The target, a ubiquinol-cytochrome c chaperone domain-containing protein from Termitoidae: MRMKNALTVPVQPEVGYLKRMLKRYGWLDYPRWKLKASAYILYENVADKVAYMKFFEEFQMPDTFYSWFLVTELHVWMLMVRIMAEGEEGRFVRNNIVEAMWEDVITRVKKLEPGSSSAHKTQSIELLHQFQAALVGYDEGLLSDDKVLAGAVWRTLLQQDCSDLENVERLVHYIRKQVKLLDEMVRDEILLSPSIMWIELPQKFGSLHSDKNTL

The starting minibinder, 72 residues long: DDDDDDDDDKEELKKIIKKVGKRLAKMRKKLEKKIEENDGDDELARHLARLYEIFQYLLANWKKDVKILLAV

The predicted pose of the binder on its target:
Amino acid sequence: MRMKNALTVPVQPEVGYLKRMLKRYGWLDYPRWKLKASAYILYENVADKVAYMKFFEEFQMPDTFYSWFLVTELHVWMLMVRIMAEGEEGRFVRNNIVEAMWEDVITRVKKLEPGSSSAHKTQSIELLHQFQAALVGYDEGLLSDDKVLAGAVWRTLLQQDCSDLENVERLVHYIRKQVKLLDEMVRDEILLSPSIMWIELPQKFGSLHSDKNTL
Amino acid sequence: DDDDDDDDDKEELKKIIKKVGKRLAKMRKKLEKKIEENDGDDELARHLARLYEIFQYLLANWKKDVKILLAV
């Protein structure tokens, strides 16, 4: 019980200080149902807002479930990077983002191969292993220089099937810029009813300056 | 050697190595063409140098990456 033995000069932010202290010790104002709702909204910001057809067209990816999965996992990974900065609440949200993604993945797998639950299980396990490897590769690249991130992008999103180095570099710049913009979102923006702005794919070298007045 | 049971895995690896090697050769050819077409533009030269660094990294590491993909 706090003692009120003397009038202290009121510090206007004492209520705010207490809330900040409670958040530091893991006592939070955000109930789990709100964090779970935010996690599903975050996944919807990937599934409903990412310009999948632009990725497929610009990077010569076939319009298939697997191409969708690769683009989805990249964007889910970028959200996970941002969310991991938010301590225990962040871990809860991250886990629920991944759960939302897998619910969608499993639904899509079942629609593509109606019938055998054994085939669905096998495909889902393979996708899970691919996802885990992709996260490791993207994390390594993010924490290293651009050539390492280029390697992760080339082998994962581009399936070692791309022969255009500039497109690999464009994706590295896309990821670096998007991660920076996500990092600029404050805690409450990302944890409560988030709205993600996915940037446009960067143009090839010189195309901004290839507004060629002579051509 | 009595390890004939691994022949299918070895053939799959050889096919993947050949396919990825063709992609890398294509990258190299495209990059070399852009370098030859550069007519003294310093900014373009710096850009192509960055792309060449990426290419060298992919070339040095791609076989390790293929083994990681096959482990899935």
């Amino acid at each position: 019980m706090r003692m009120k033995n003397a009038l202290t000069v009121p510090v206007q932010p004492e209520v705010g200080y207490l809330k900040r202290m409670l958040k530091r010790y893991g006592w939070l104002d955000y109930p789990r149902w709100k964090l779970k709702a935010s996690a599903y909204i975050l996944y919807e910001n990937v599934a409903d807002k990412v310009a999948y057809m632009k990725f497929f067209e610009e990077f010569q990816m076939p319009d298939t479930f697997y191409s969708w999965f690769l683009v989805t996992e990249l964007h889910v990974w970028m959200l996970m990077v941002r969310i991991m900065a938010e301590g225990e609440e962040g871990r809860f949200v991250r886990n629920n983002i991944v759960e939302a993604m897998w619910e969608d993945v499993i639904t899509r797998v079942k629609k593509l191969e109606p019938g055998s639950s054994s085939a669905h299980k096998t495909q889902s396990i393979e996708l899970l292993h691919q996802f885990q490897a992709a996260l490791v590769g993207y994390d390594e690249g993010l924490l290293s220089d651009d050539k390492v991130l280029a390697g992760a992008v080339w082998r994962t999103l581009l399936q070692q099937d791309c022969s255009d180095l500039e497109n690999v570099e464009r994706l590295v710049h896309y990821i670096r810029k998007q991660v920076k913009l996500l990092d600029e979102m404050v805690r409450d923006e990302i944890l409560l009813s988030p709205s993600i702005m996915w940037i446009e794919l960067p143009q090839k070298f010189g195309s901004l300056h290839s507004d060629k007045n002579t051509l | 050697d009595d390890d004939d049971d691994d022949d299918d895995d070895k053939e799959e690896l050889k096919k993947i190595i050949k396919k990825v090697g063709k992609r890398l050769a294509k990258m190299r050819k495209k990059l070399e063409k852009k370098i030859e077409e550069n007519d003294g533009d310093d900014e373009l030269a710096r850009h192509l140098a960055r792309l060449y660094e990426i290419f060298q990294y992919l070339l040095a590491n791609w076989k390790k990456d293929v083994k990681i993909l096959l482990a899935v």

Every structure and binding outcome here is computed, not measured.

The site runs mainly from target K147 to E169, with F205 alongside. Nonpolar W154 and L165 lie among the charges of K147, R155, D161, E166 and E169. Binder helix 1 follows the target loop around Q160 to S163, while helix 2 lies against the site's helical parts. Residues cited with numbers up to 72 are the binder's, and the rest are the target's. Each mutant is made from, and judged against, the best design so far, called the template.

Carrying N61→L in helix 2, the binder forms a stronger predicted interaction than the template does. The asparagine has no steady partner, whereas leucine rests against target G151 and R155. Glycine leaves an open patch of helix surface, which a nonpolar side chain probably covers better. The swap is kept.

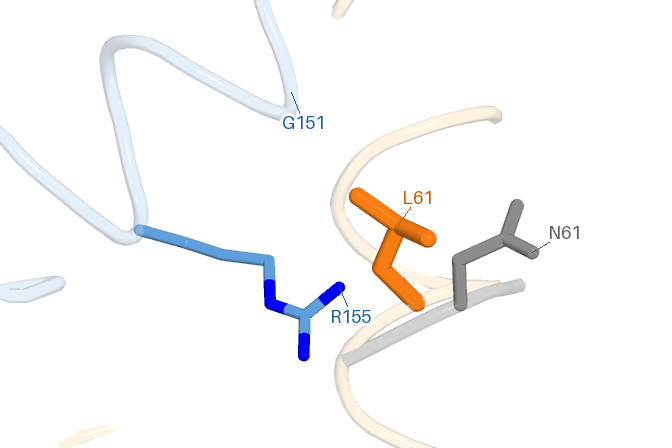
N61→L beside target G151 and R155, with the old side chain gray, the new one orange and target residues blue. Each close-up shows one of several predicted models, with close polar atoms joined by dashes; only those that persist from model to model count as bonds in the text.

With V20→K and Y57→I, the binder is expected to attach far less firmly. In the template, V20 on helix 1 meets target W154 and Q160, and Y57 on helix 2 covers K147, V148 and G151. The mutant cannot be placed reliably. Losing the broad ring or adding a charge could be responsible.

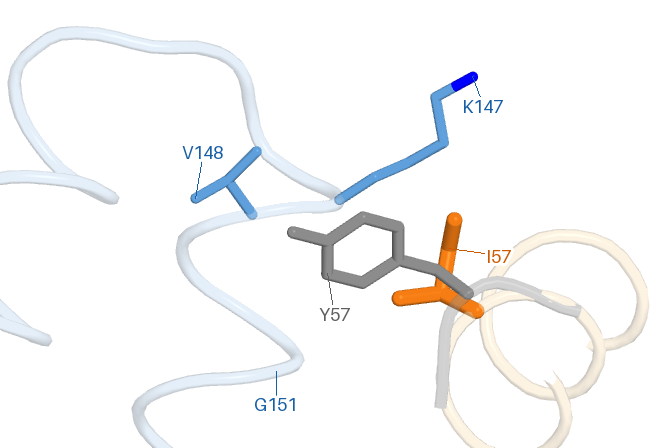
Y57→I beside target K147, V148 and G151.

Judged against the template, R23→F with Y57→V confers greatly diminished predicted binding. Phenylalanine cannot keep the salt bridge from helix 1 to target D161, and no dependable complex emerges. This mutant and the previous one both lose Y57, which suggests, without isolating it, that the ring matters.

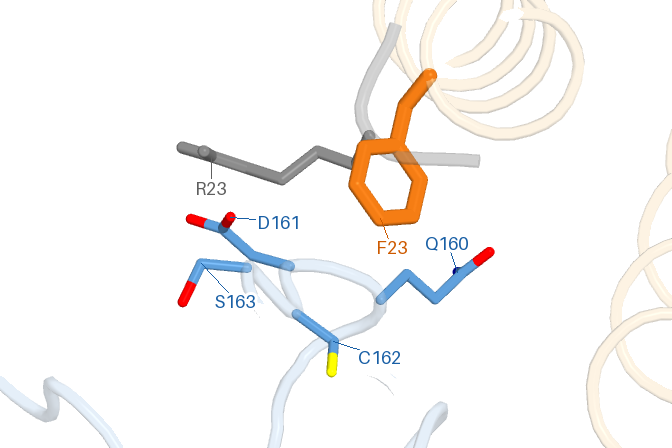
R23→F beside target Q160, D161, C162 and S163.

The K30→E mutant is modelled as neither stronger nor weaker. Either side chain only grazes target S163 from helix 1, so its charge seems to matter little. The template stands.

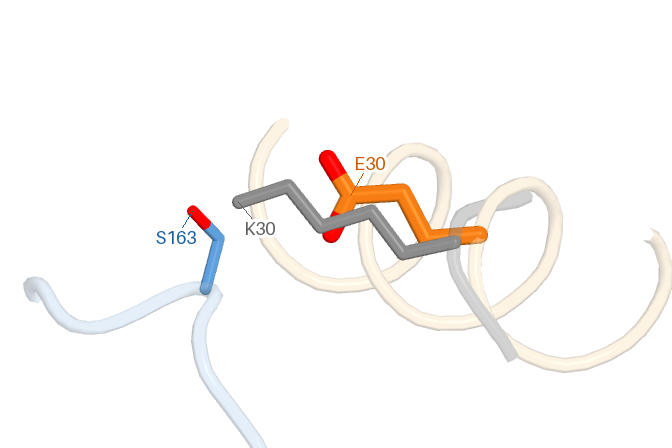
K30→E beside target S163.

Under V20→S and K26→I, both in helix 1, the computed interface becomes stronger. Serine keeps valine's contacts with target W154 and Q160, and isoleucine keeps lysine's with S163. Nearby, binder K19 now reaches D161, and R23 reaches C162 and S163. The helix may sit more snugly along the loop, though neither swap can be credited alone. Both enter the template.

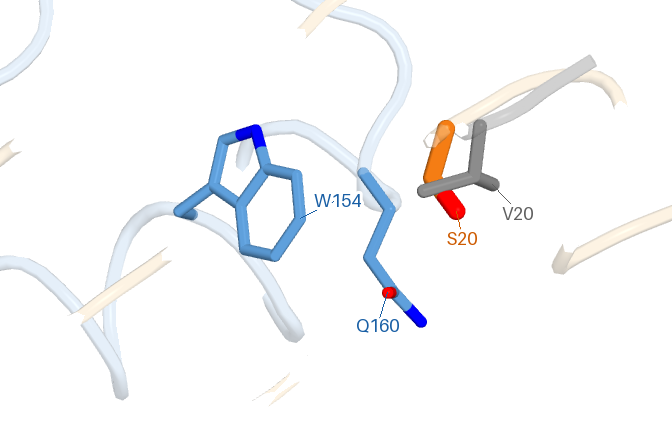
V20→S beside target W154 and Q160.

Carrying M27→K, I54→L, L58→M and L61→F, the binder forms a far weaker predicted interaction. The old side chains cover a patch that includes target A150, G151, W154 and L165. The mutant docks differently: L54 meets target M80, R94 and V98, M58 meets V98, W102 and F131, F61 meets E99, and K27 has no steady partner. The altered face apparently no longer complements the original site.

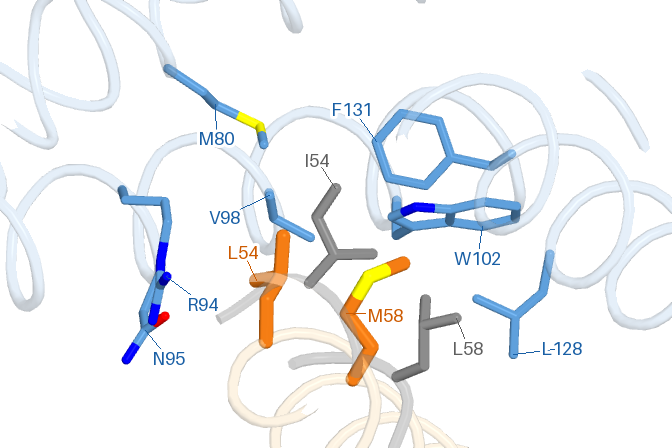
I54→L and L58→M in an overlay, with target residues including M80, R94, V98, W102 and F131.

With L31→Y in helix 1, the binder is expected to attach about as firmly. Tyrosine lies against target L165 as leucine does. Elsewhere, gains such as L61 touching target W154 may offset losses such as the hydrogen bond from H47 to target E166. The swap is not kept.

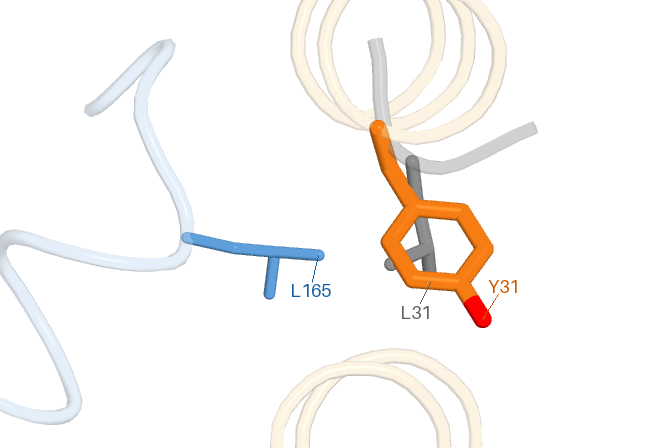
L31→Y beside target L165.

Together, L24→I, L51→E, E53→K and L58→K confer much poorer predicted binding. In the template, L24 and L58 touch target W154, L51 touches L165, E166 and E169, and E53 pairs with K147. The mutant has no reliable placement. Plausible causes are an acid among acids, a lysine facing a lysine and a charge against the tryptophan.

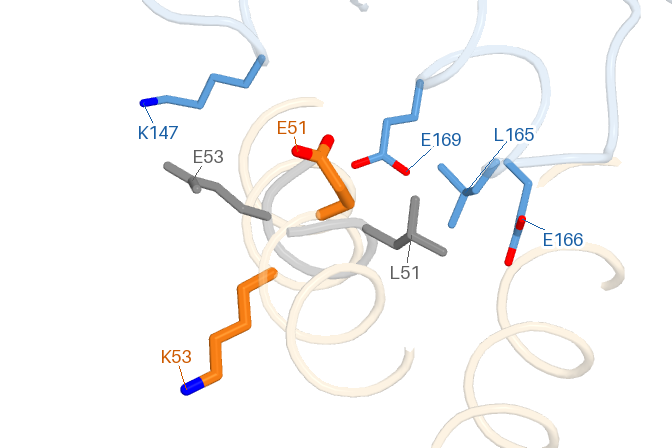
L51→E and E53→K in an overlay, with target K147, L165, E166 and E169.

The mutant bearing L24→A, K30→S, L58→Y and L61→A is modelled as much the weaker binder. K30 is peripheral, but L24 and L58 contact target W154, and L61 covers G151 and R155. No convincing complex forms, perhaps because the alanines leave gaps while tyrosine crowds the tryptophan.

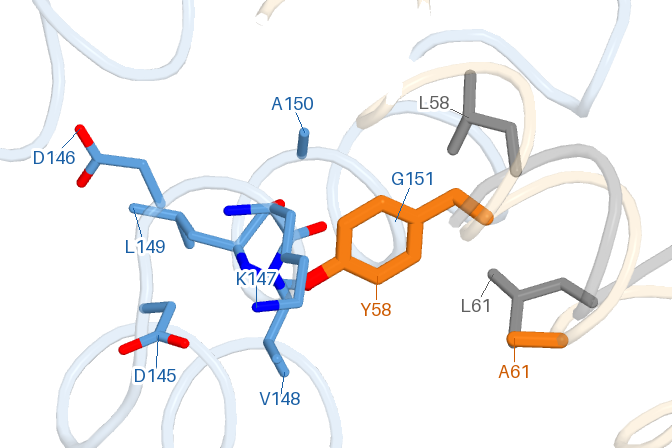
L58→Y and L61→A in an overlay, with target D145 through G151.

Under E53→M and D65→S, the computed interface becomes far weaker. These helix 2 acids form salt bridges with target K147 and R155, respectively. Neutral side chains cannot do so, and the binder's placement becomes uncertain. At least one of the two charge pairs probably helps hold the helix in register.

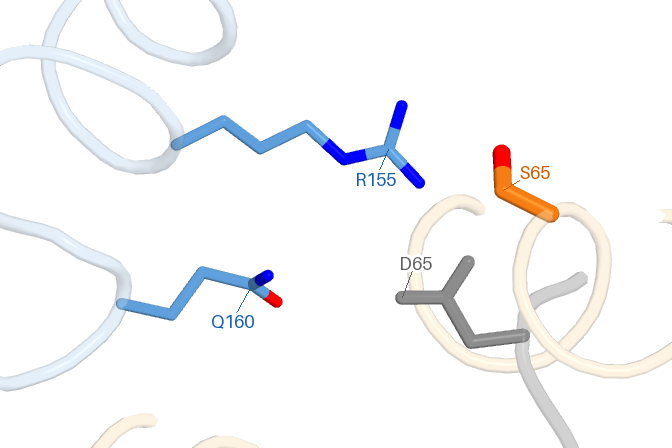
D65→S in an overlay, with target R155 and Q160.

Carrying I16→L, R23→G, E53→D and V72→M, the binder forms a stronger predicted interaction. On helix 1, L16 settles against target Q160, which isoleucine only brushes, while G23 gives up arginine's salt bridge to D161 and merely skims C162 and S163. D53 preserves the bridge to target K147 with a shorter arm, and terminal residue 72 has no steady contact either way. Binder L61 also gains W154, although L31 loosens from L165 and H47 loses its hydrogen bond to E166. These mixed changes do not single out a cause. All four swaps enter the template.

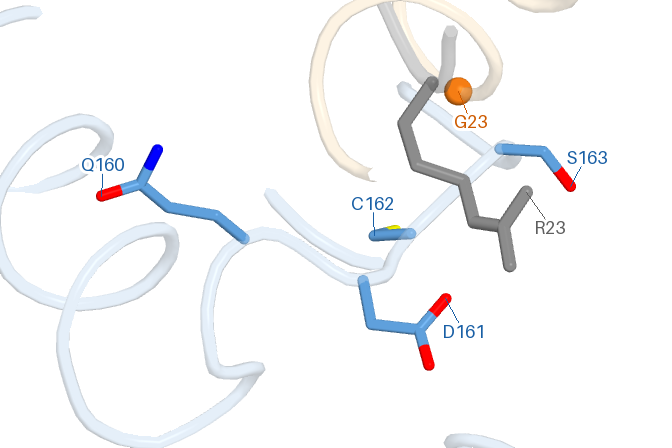
R23→G beside target Q160, D161, C162 and S163.

With L31→M, L44→V, L58→N and D65→E, the binder is expected to attach far less firmly. In the template, L31 grazes target L165, L44 meets F205, L58 meets W154 and D65 pairs with R155. The mutant finds no dependable position. A polar amide against the tryptophan is a likely liability, though the other swaps may contribute.

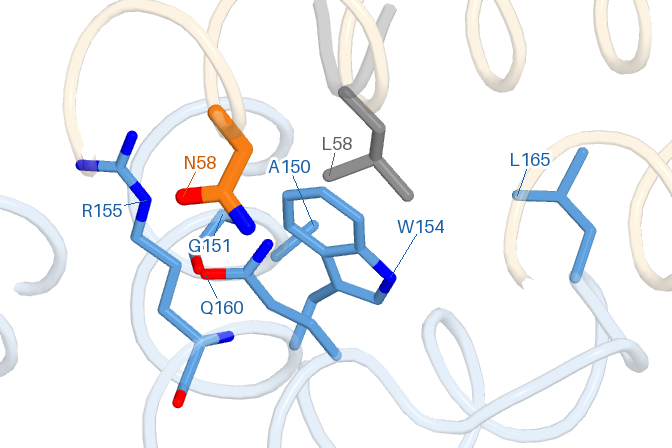
L58→N in an overlay, with target A150, G151, W154, R155, Q160 and L165.

Judged against the template, K34→S with E43→D confers essentially no change in predicted binding. On helix 1, serine loses a faint contact with target E166. On helix 2, the shorter acid only just reaches F205, while H47 regains its hydrogen bond to E166. Close contact between residue 43 and F205 thus seems dispensable. Neither swap is kept.

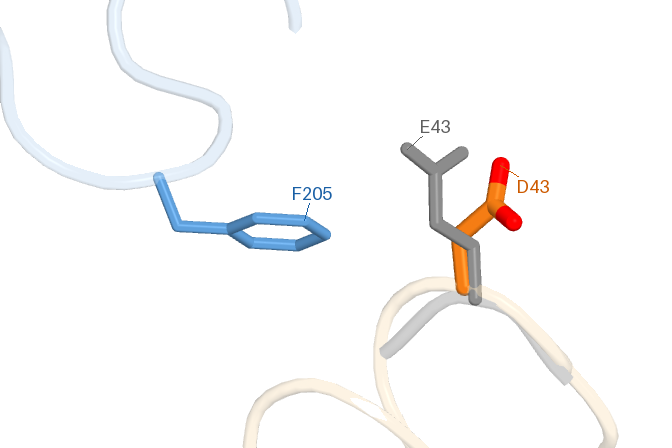
E43→D beside target F205.

The mutant with K34→L and L51→F is modelled as by far the weaker binder. K34 hardly reaches target E166, but L51 nests among L165, E166 and E169. The mutant cannot be docked with confidence. Since position 34 tolerates serine, an oversized ring at 51 is the likelier cause.

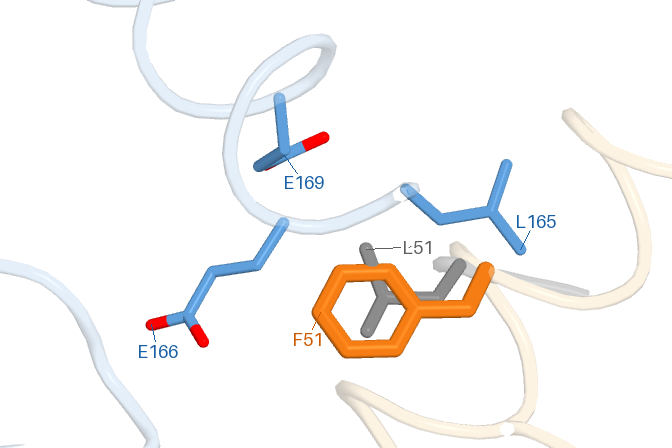
L51→F beside target L165, E166 and E169.

Under L61→F alone, the computed interface becomes far weaker. Leucine fits against target G151, W154 and R155, whereas phenylalanine yields no reliable complex. Leucine outperforms both asparagine and phenylalanine, so this spot appears to reward nonpolar character only within limits of size and shape.

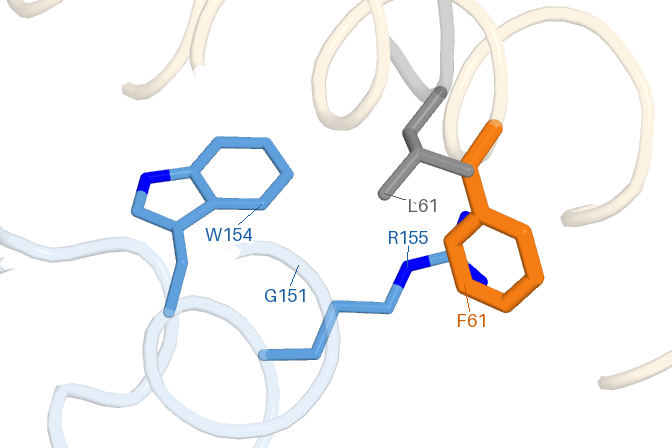
L61→F in an overlay, with target G151, W154 and R155.

Carrying E43→V, the binder forms a far weaker predicted interaction. Glutamate lies against target F205, and with valine the binder has no trustworthy placement. That contact alone does not explain the result, since aspartate nearly gives it up at no evident cost. The acid may matter, or valine's branching may disturb helix 2.

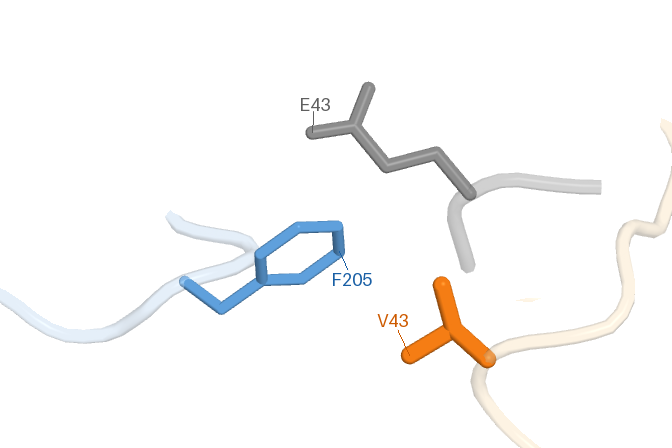
E43→V in an overlay, with target F205.

With L31→W, the binder is expected to attach with about equal firmness. Tryptophan, like leucine, only skims target L165. As tyrosine is also tolerated, this position probably has room to spare. The template is unchanged.

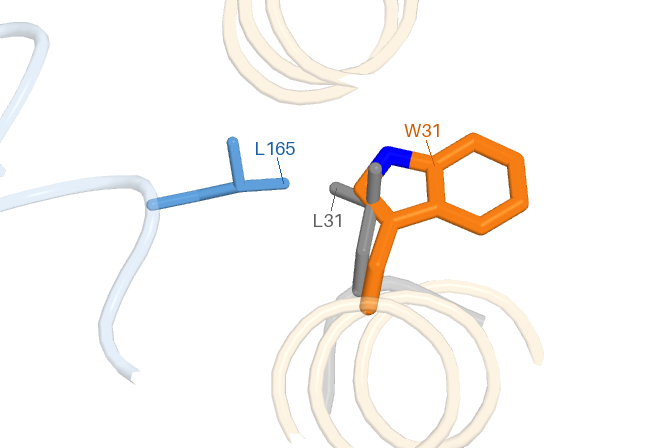
L31→W beside target L165.

On its own, K34→S confers no appreciable change in predicted binding. Lysine's glancing contact with target E166 disappears, which suggests that it contributes little. The swap is not kept.

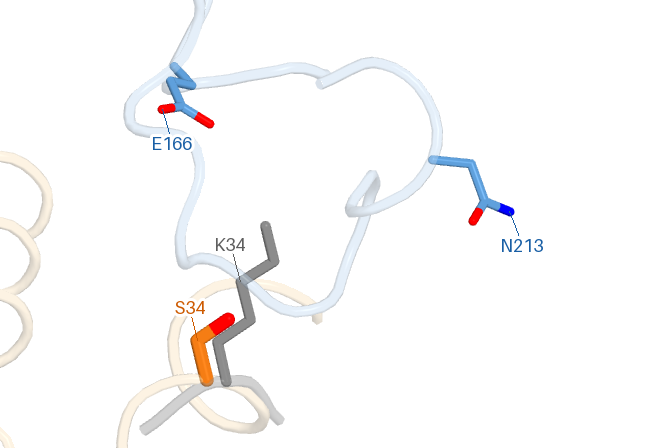
K34→S beside target E166 and N213.

The best design carries I16→L, V20→S, R23→G, K26→I, E53→D, N61→L and V72→M. It has a confidently modelled interface and is predicted to bind far better than the starting minibinder.

Its sequence: DDDDDDDDDKEELKKLIKKSGKGLAIMRKKLEKKIEENDGDDELARHLARLYDIFQYLLALWKKDVKILLAM

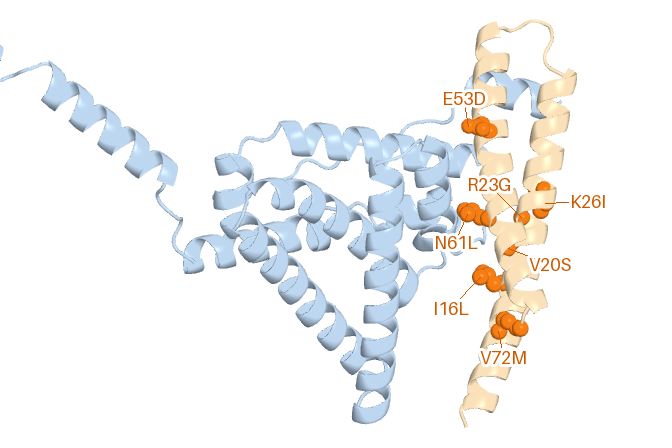
The whole final complex, with the target pale blue, the binder pale orange and side chains that differ from the start as orange spheres.

Against this target, the predictions favor a closely fitted nonpolar face on binder helix 2. L51, I54 and F55 gather around target L165, Y57 covers K147, V148 and G151, and L58 and L61 meet W154. The evidence for leucine at 61 is direct, while the others are supported by contacts or combined swaps. Polar partners border this face: acids at 53 and 65 for target K147 and R155, and H47 and R50 for E169. Near target F205, L44 is accompanied by an acid at 43, either glutamate or aspartate.

On helix 1, the favored design sets L16, K19, S20, I26 and M27 along the target loop and L24 against W154. It needs no arginine at 23, and positions 30, 31 and 34 allow some variety. The predictions argue most directly against phenylalanine at 61 and valine at 43. Less certainly, they discourage charge or bulk at 51, replacing L58, shrinking Y57 and removing the acids at 53 and 65.